The nanobody covered a largely helical face of a HEPN domain-containing protein from Flavobacteriaceae, where acidic side chains lay among aliphatic and aromatic ones. Every structure and outcome here was computed, so the effects are plausible but experimentally untested.

Target sequence: MARKYLSQAKKELGKKEAFYIALEKALHNFLKAKLNIETSDISKEKITSLLEDRNIDAATINEFMEVLDDCDFARYTPTTNVMMQQEFDKAKQVITKIDKQL

Starting nanobody: QVQLQESGGGLVQPGGSLRLSCAASGSIPRINLWGWYRQVPGKERELVATINHRGKAGFADSARGRFTISRGNAKNTVYLQMNNLKPEDTAVYYCWSGEGWFRTVETWGQGTQVTVSS

This is the structural model for those sequences.
Amino acid sequence: MARKYLSQAKKELGKKEAFYIALEKALHNFLKAKLNIETSDISKEKITSLLEDRNIDAATINEFMEVLDDCDFARYTPTTNVMMQQEFDKAKQVITKIDKQL
Amino acid sequence: QVQLQESGGGLVQPGGSLRLSCAASGSIPRINLWGWYRQVPGKERELVATINHRGKAGFADSARGRFTISRGNAKNTVYLQMNNLKPEDTAVYYCWSGEGWFRTVETWGQGTQVTVSS
Repeated sequence: MARKYLSQAKKELGKKEAFYIALEKALHNFLKAKLNIETSDISKEKITSLLEDRNIDAATINEFMEVLDDCDFARYTPTTNVMMQQEFDKAKQVITKIDKQL
Repeated sequence: QVQLQESGGGLVQPGGSLRLSCAASGSIPRINLWGWYRQVPGKERELVATINHRGKAGFADSARGRFTISRGNAKNTVYLQMNNLKPEDTAVYYCWSGEGWFRTVETWGQGTQVTVSS
């Protein structure tokens, strides 16, 4: 259920800093819940390996990594409200794809 | 931990070009994002350009169209190519890096002076 993980990020749409902090936290909480992870310092290699172990296809893994990279990028780049909405929708879609394959 | 070392600053005439380099050492595979900031004495540091590990770049309005940011291929180096330099580009330029996705670890270089004057 992507909605439960993204509720705080949805509330913060339009507030750049608060939105991207909430979105990153939502993605992190999704991974922790679905992959049973407790560390806050997760490498891209570890995330990839864990998703592969769960038989998530490579294209979906790449989409998730791209969402993480875009979220990180947006915190340190000029962004617009349109871009925040697009990134929220992308995160929702990829979380849904992963959840269906788990 | 990541360490950053800038180079390539100097004195240049208006309309000229400079290429800044930032070499990263230490925990290099964990860097997801690089950036260049600049600071004029008495003002806050301001963003100039960013580039992530996938090659996606972003620019402040003051830099768009005149500056480019790139990564070395197999090297942990980021470049800022500055063209058509103006006196208002005079500042100390800092390299910056961000590690991981779910963290706040940021690393700054010591800075390199860029001076644009006739």

Numbering runs sequentially along each chain, without an antibody scheme. All substitutions were in the binder, and each mutant was compared with the parent sequence, meaning the best design up to that point.

## Mutant 1: positions 33, 56 and 98

The combination of p.Leu33Val, p.Lys56Arg and p.Gly98Leu ranked higher than the starting design and became the parent sequence. In CDR3, glycine had made no steady contact, whereas Leu98 packed against target Asp72 and Tyr76. Val33 in CDR1 kept target Phe73 but traded Tyr76 for Asp72, and Arg56 in CDR2 preserved lysine's salt bridge to Asp70 and packing on Phe73. Binder Asn32 and the Trp101 backbone also gained hydrogen bonds to target Asp72. Leucine may have filled unused space, but no substitution could be credited alone.

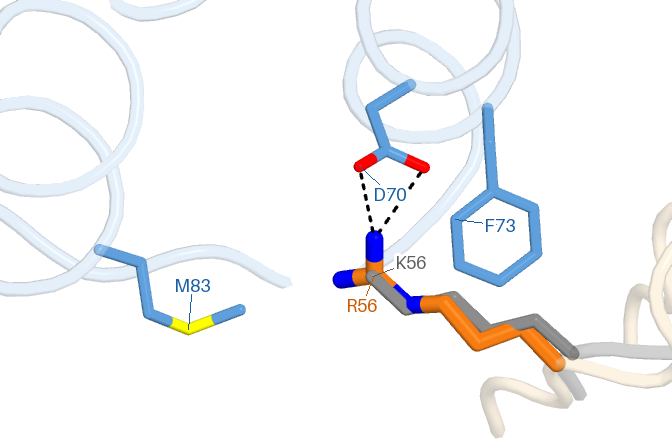
The p.Lys56Arg site beside Asp70, Phe73 and Met83, with the old side chain gray, the new one orange and target residues blue. Here and below, any dashes link polar atoms that lie close in one sampled model; a bond that most other predictions lack is treated as absent in the text.

## Mutant 2: position 104

On its own, p.Thr104Asn was predicted to boost binding, and it was carried forward. This CDR3 threonine had only grazed target Arg75, while asparagine donated a hydrogen bond to target Glu24. That bond apparently outweighed losses in CDR1, where Arg30 gave up a salt bridge to target Asp41 and Asn32 a hydrogen bond to the Asp69 backbone.

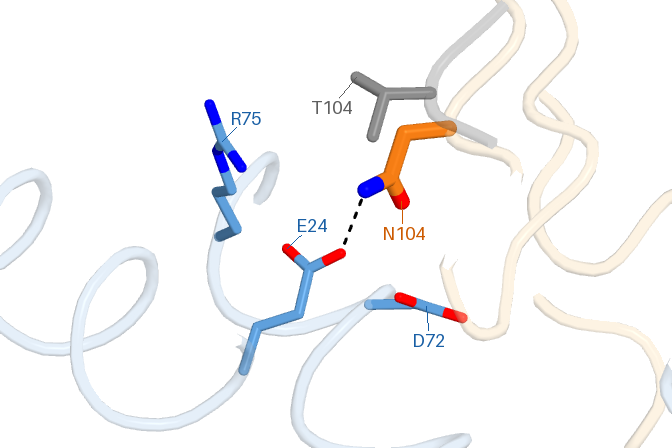
The p.Thr104Asn substitution with target Glu24, Asp72 and Arg75.

## Mutant 3: positions 51, 56 and 100

A mutant carrying p.Ile51Tyr, p.Arg56His and p.Gly100Thr scored far below the parent sequence and was dropped. His56, shorter than arginine and mostly uncharged, still packed on target Phe73 but lost the Asp70 salt bridge. Position 51 stayed marginal, Thr100 pressed against target Lys44, and binder Asn104 switched from target Glu24 to Arg75. Either the missing charge or a side chain in the CDR3 loop's glycine position could have been responsible.

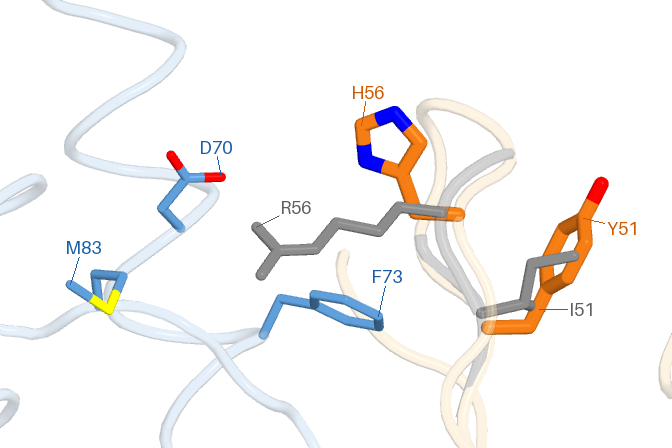
The p.Arg56His and p.Ile51Tyr sites with target Asp70, Phe73 and Met83.

## Mutant 4: positions 54 and 100

Pairing p.Arg54Phe with p.Gly100Lys was predicted to be very harmful, and neither was kept. The mutant could not be placed reliably on the target, so its contacts were unknown. Arg54 in CDR2 had formed salt bridges with target Glu66 and Asp69, which phenylalanine cannot do. Lys100 may also have brought unwelcome bulk and positive charge near target Lys44.

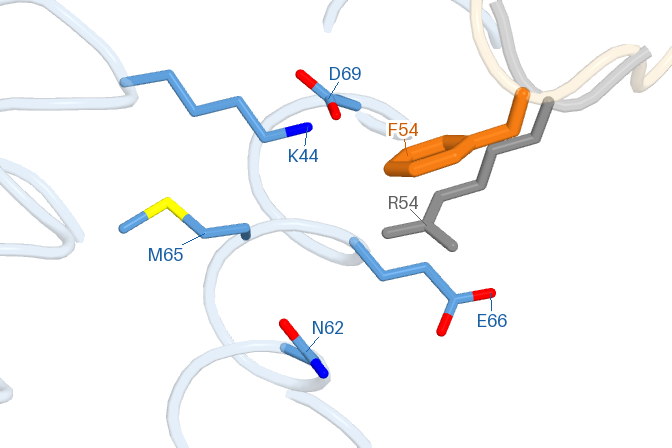
The p.Arg54Phe site with target Lys44, Asn62, Met65, Glu66 and Asp69.

## Mutant 5: positions 33, 56 and 57

Together, p.Val33Ile, p.Arg56Lys and p.Ala57Thr were predicted to be harmless but no improvement, so the parent sequence stayed. Ile33 packed on target Asp72 and Phe73 as valine had, Lys56 retained the Asp70 salt bridge, and Thr57 hardly reached Phe73. Only binder Leu98's packing on Asp72 was lost. Either long, positive side chain seemed adequate at 56.

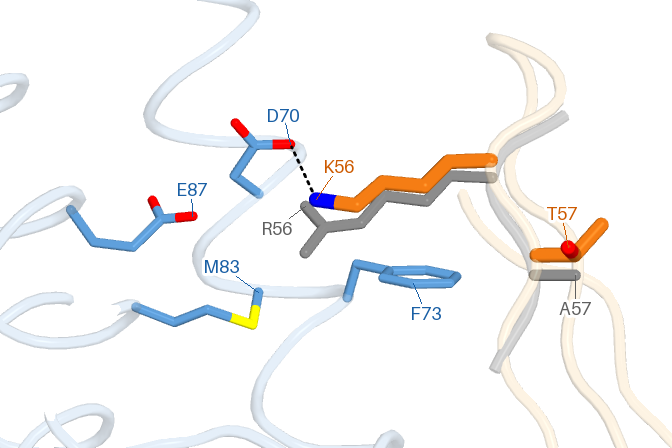
The p.Arg56Lys and p.Ala57Thr sites with target Asp70, Phe73, Met83 and Glu87.

## Mutant 6: positions 32 and 101

With p.Asn32Arg and p.Trp101Lys, the design ranked far lower and was discarded. No trustworthy binding arrangement emerged. In the parent sequence, Trp101 of CDR3 had lain against target Lys44, Ile47, Met65 and Leu68 while hydrogen bonding to Asp69. Lysine offers no comparable broad, nonpolar surface, which was a likely cause, although replacing Asn32's hydrogen bond to target Asp72 with a bulky arginine could have contributed.

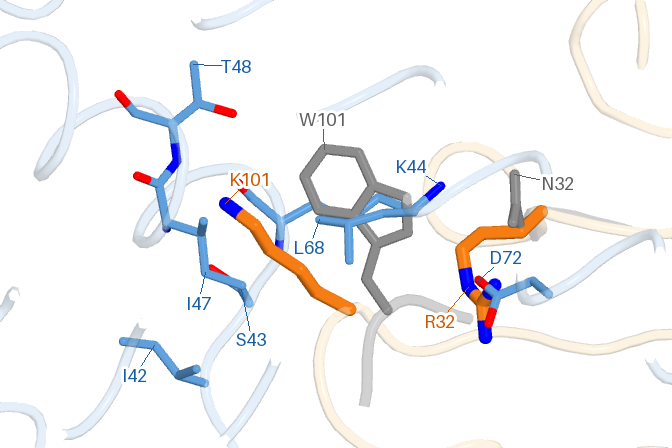
The p.Trp101Lys and p.Asn32Arg variant laid onto the earlier design's pose, with target Ile42, Ser43, Lys44, Ile47, Thr48, Leu68 and Asp72.

## Mutant 7: positions 32 and 53

The substitutions p.Asn32Thr and p.His53Thr were jointly predicted to be helpful, giving a new parent sequence. Thr32 kept the hydrogen bond to target Asp72 and added packing against it, while Thr53 in CDR2 surrendered histidine's hydrogen bond to Asp69. Binder Trp101 gained target Ser43, Phe102 exchanged Ile47 for Ile42, and Arg103 lost its salt bridge to Asp41. The smaller side chains may have let the loops settle better, though their separate effects were unresolved.

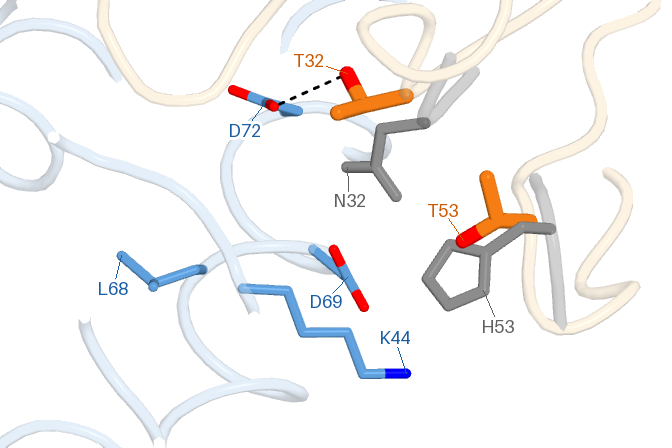
The p.Asn32Thr and p.His53Thr sites with target Lys44, Leu68, Asp69 and Asp72.

## Mutant 8: position 57

The single substitution p.Ala57Met scored level with the parent sequence and was not adopted. Like alanine, methionine merely brushed target Phe73, suggesting that this CDR2 position lay too far toward the edge for extra length to matter.

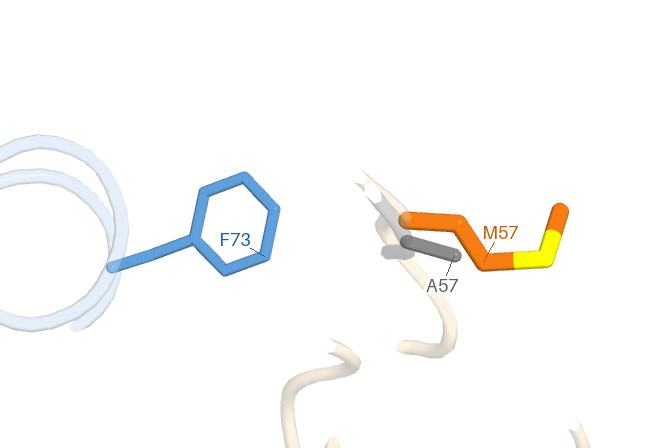
The p.Ala57Met site and target Phe73.

## Mutant 9: positions 100 and 102

Combining p.Gly100Asn and p.Phe102Trp was predicted to diminish binding sharply, and the pair was set aside. Phe102 of CDR3 had nestled among target Glu24, Leu27, His28, Leu31, Ile42 and Leu68. Tryptophan touched His28, Ile42 and Ile47 instead, leaving the leucines, while Asn100 bonded to the target Ile42 backbone. Distant contacts also disappeared, including binder Leu47 with target Pro78 and binder Arg56 with target Glu87, which suggested that the whole nanobody had shifted.

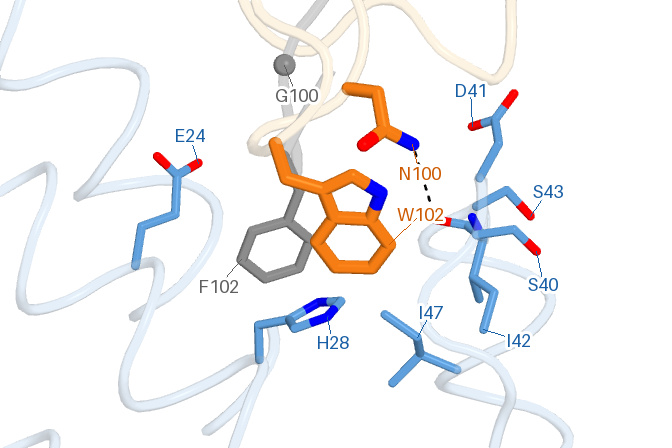
The p.Phe102Trp and p.Gly100Asn sites with target Glu24, His28, Ser40, Asp41, Ile42, Ser43 and Ile47.

## Mutant 10: position 102

By itself, p.Phe102Leu ranked lower, leaving the parent sequence in place. Leucine packed on target Glu24, Lys25 and His28 but lost Leu27, Leu31, Ile42 and Leu68, and the same distant contacts broke as in mutant 9. Hydrophobicity alone was apparently insufficient, and the pocket seemed to prefer a flat ring with longer reach.

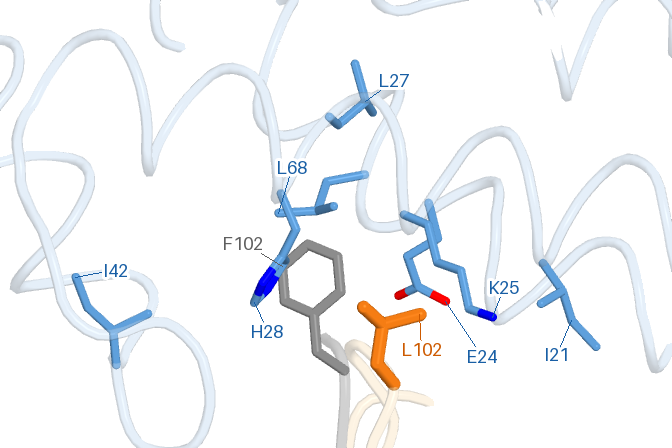
The p.Phe102Leu site with target Ile21, Glu24, Lys25, Leu27, His28, Ile42 and Leu68.

## Mutant 11: positions 96 and 106

The pair p.Trp96Val and p.Glu106Trp scored below the parent sequence and was not retained. Trp96, at the base of CDR3, had packed on target Tyr76, and valine made no lasting contact. Trp106 did pack on that tyrosine, which glutamate had only skimmed, but a ring supplied from there apparently could not stand in for one at 96.

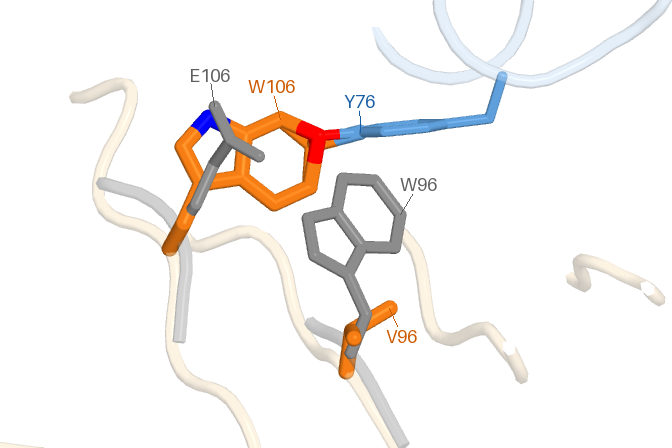
The p.Glu106Trp and p.Trp96Val sites with target Tyr76.

## Mutant 12: position 104

Introducing p.Asn104Asp was predicted to be strongly harmful, so asparagine stayed. Aspartate formed a salt bridge with target Arg75, but the side-chain hydrogen bond to Glu24 vanished and binder Phe102 lost target Leu27. The two side chains have almost the same shape, so the likely problem was replacing a hydrogen bond donor with a negative charge beside a glutamate.

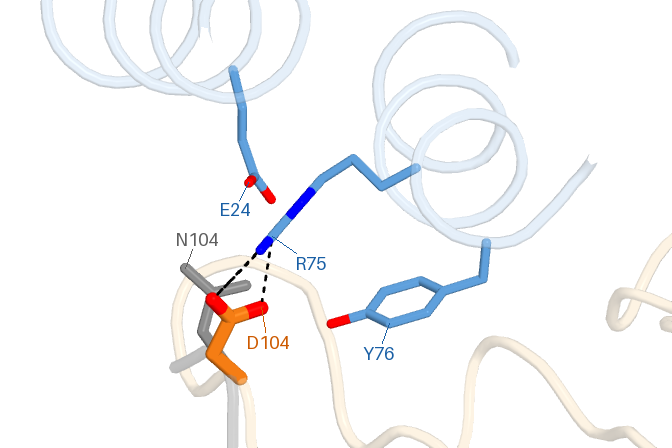
The p.Asn104Asp site with target Glu24, Arg75 and Tyr76.

## Mutant 13: position 102

Tested alone, p.Phe102Trp ranked lower than the parent sequence and was rejected. Tryptophan kept all of phenylalanine's packing partners and added a hydrogen bond to the target Glu24 backbone, but binder Asn104 lost its own bond to Glu24. The larger ring may have disturbed its neighbor. The drop was milder than in mutant 9, implying that Asn100 had added to the damage there.

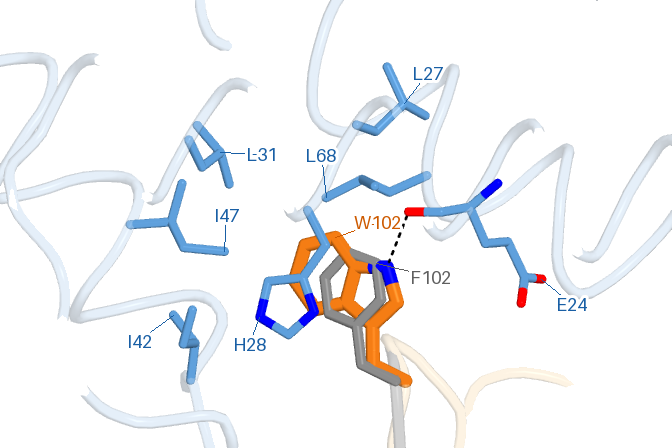
The p.Phe102Trp site with target Glu24, Leu27, His28, Leu31, Ile42, Ile47 and Leu68.

## Mutant 14: positions 28, 57 and 105

The trio p.Ile28Thr, p.Ala57Thr and p.Val105Ile left the ranking essentially unchanged and was not carried forward. Binder positions 28 in CDR1 and 105 in CDR3 had no stable target contact before or after, and 57 remained at the fringe of target Phe73.

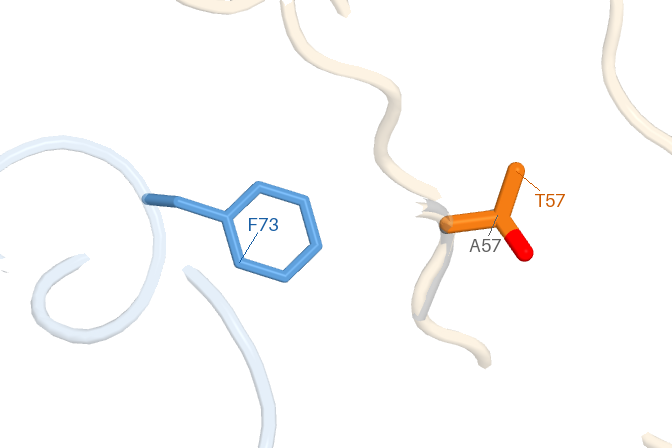
The p.Ala57Thr site and target Phe73.

## Mutant 15: position 96

In the prediction, p.Trp96Phe was harmless but brought no advantage, so tryptophan remained. Phenylalanine still packed on target Tyr76, now joined by binder Val33 and Leu47, and binder Thr50 moved its hydrogen bond from target Thr77 to the Tyr76 backbone. A smaller aromatic ring appeared sufficient.

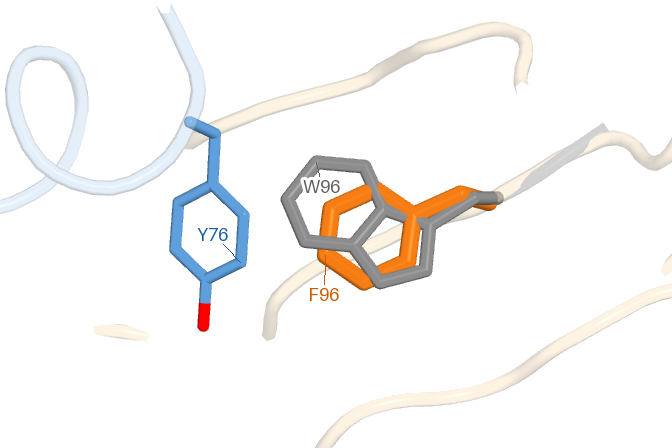
The p.Trp96Phe site and target Tyr76.

## Mutant 16: positions 32 and 51

Predicted binding diminished with p.Thr32Asp and p.Ile51Val, and both were dropped. Asp32 gained a salt bridge to target Lys44 but sat close to the like charges of Asp69 and Asp72, where threonine had hydrogen bonded to Asp72. Binder Trp101 lost target Met65 and its bond to Asp69, moving toward Glu24, Leu27 and His28. Since position 51 stayed peripheral, repulsion at 32 was the likelier cause.

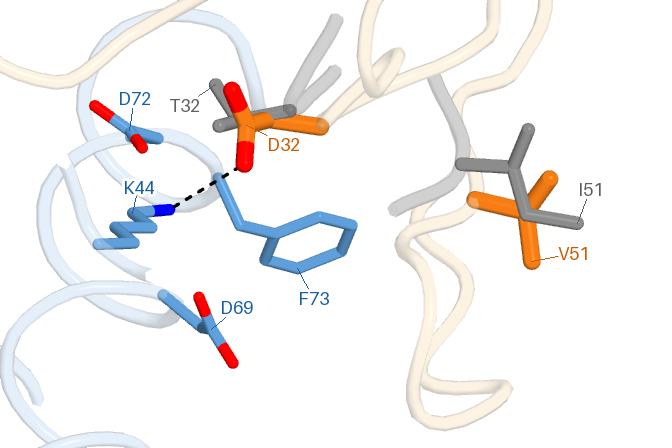
The p.Thr32Asp and p.Ile51Val sites with target Lys44, Asp69, Asp72 and Phe73.

## Mutant 17: positions 50 and 52

The CDR2 substitutions p.Thr50His and p.Asn52Trp scored far below the parent sequence, which was retained. His50 exchanged threonine's hydrogen bond to target Thr77 for packing on Phe73, and Trp52 touched Asp69 as well as asparagine's old partner, Phe73. Meanwhile, binder Val33, Leu47 and Arg54 lost packing on target Asp72, Pro78 and Glu66, respectively. The added rings probably crowded a surface that already fitted closely.

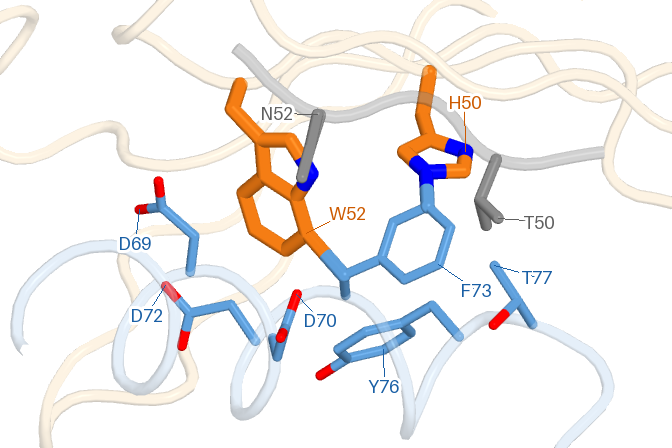
The p.Asn52Trp and p.Thr50His sites with target Asp69, Asp70, Asp72, Phe73, Tyr76 and Thr77.

## Mutant 18: position 103

The substitution p.Arg103Gln was predicted to be harmful and was not kept. This CDR3 arginine had only lightly touched target Thr39, Ser40 and Ile42, whereas glutamine hydrogen bonded to the Ile42 backbone. The contacts did not explain the decline.

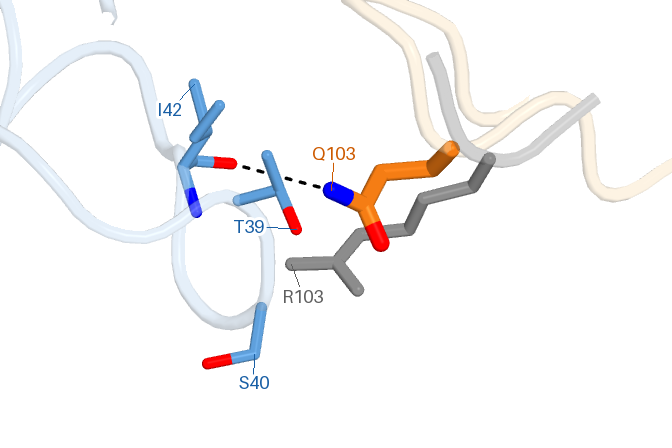
The p.Arg103Gln site with target Thr39, Ser40 and Ile42.

## What the predictions favored

The best design was mutant 7, which carried p.Asn32Thr, p.Leu33Val, p.His53Thr, p.Lys56Arg, p.Gly98Leu and p.Thr104Asn. It ranked far higher than the starting nanobody, and its interface was predicted with confidence.

Final nanobody: QVQLQESGGGLVQPGGSLRLSCAASGSIPRITVWGWYRQVPGKERELVATINTRGRAGFADSARGRFTISRGNAKNTVYLQMNNLKPEDTAVYYCWSLEGWFRNVETWGQGTQVTVSS

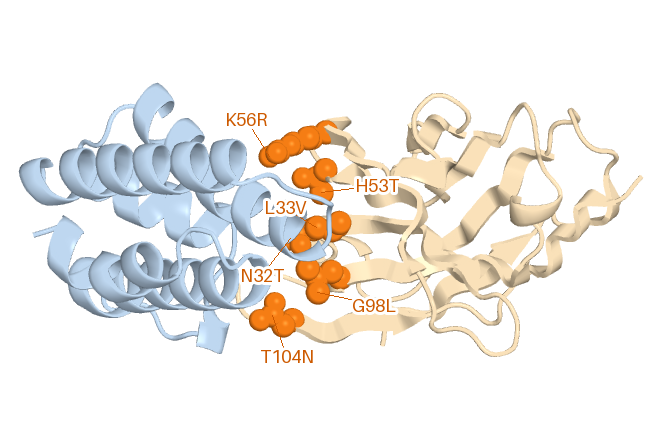
The final complex, with the target pale blue, the binder pale orange and side chains that differ from the start as orange spheres.

The predictions favored an aromatic core in CDR3. Binder Trp101 lay against target Lys44, Ile47, Met65 and Leu68, and Phe102 suited the pocket around Leu27, His28 and Leu31 better than leucine or tryptophan did. Target Tyr76 was well served by either tryptophan or phenylalanine at binder position 96, with Leu98 alongside.

Around that core, the target's acids were best met by positive charges or neutral hydrogen bond donors: binder Arg54 for Glu66 and Asp69, arginine or lysine at 56 for Asp70, Thr32 for Asp72, and Asn104 for Glu24. Near target Phe73, the preferred designs had valine or isoleucine at 33 and compact polar residues at 50 and 52. Positions 28, 57 and 105 tolerated the changes tried.

The predictions argued against aspartate at binder positions 32 or 104, even when it gained a salt bridge, against paired rings at 50 and 52, and against replacing Arg103 with glutamine. They also favored leaving Gly100 alone, since every mutant with a side chain there fell far behind, although each carried other substitutions too.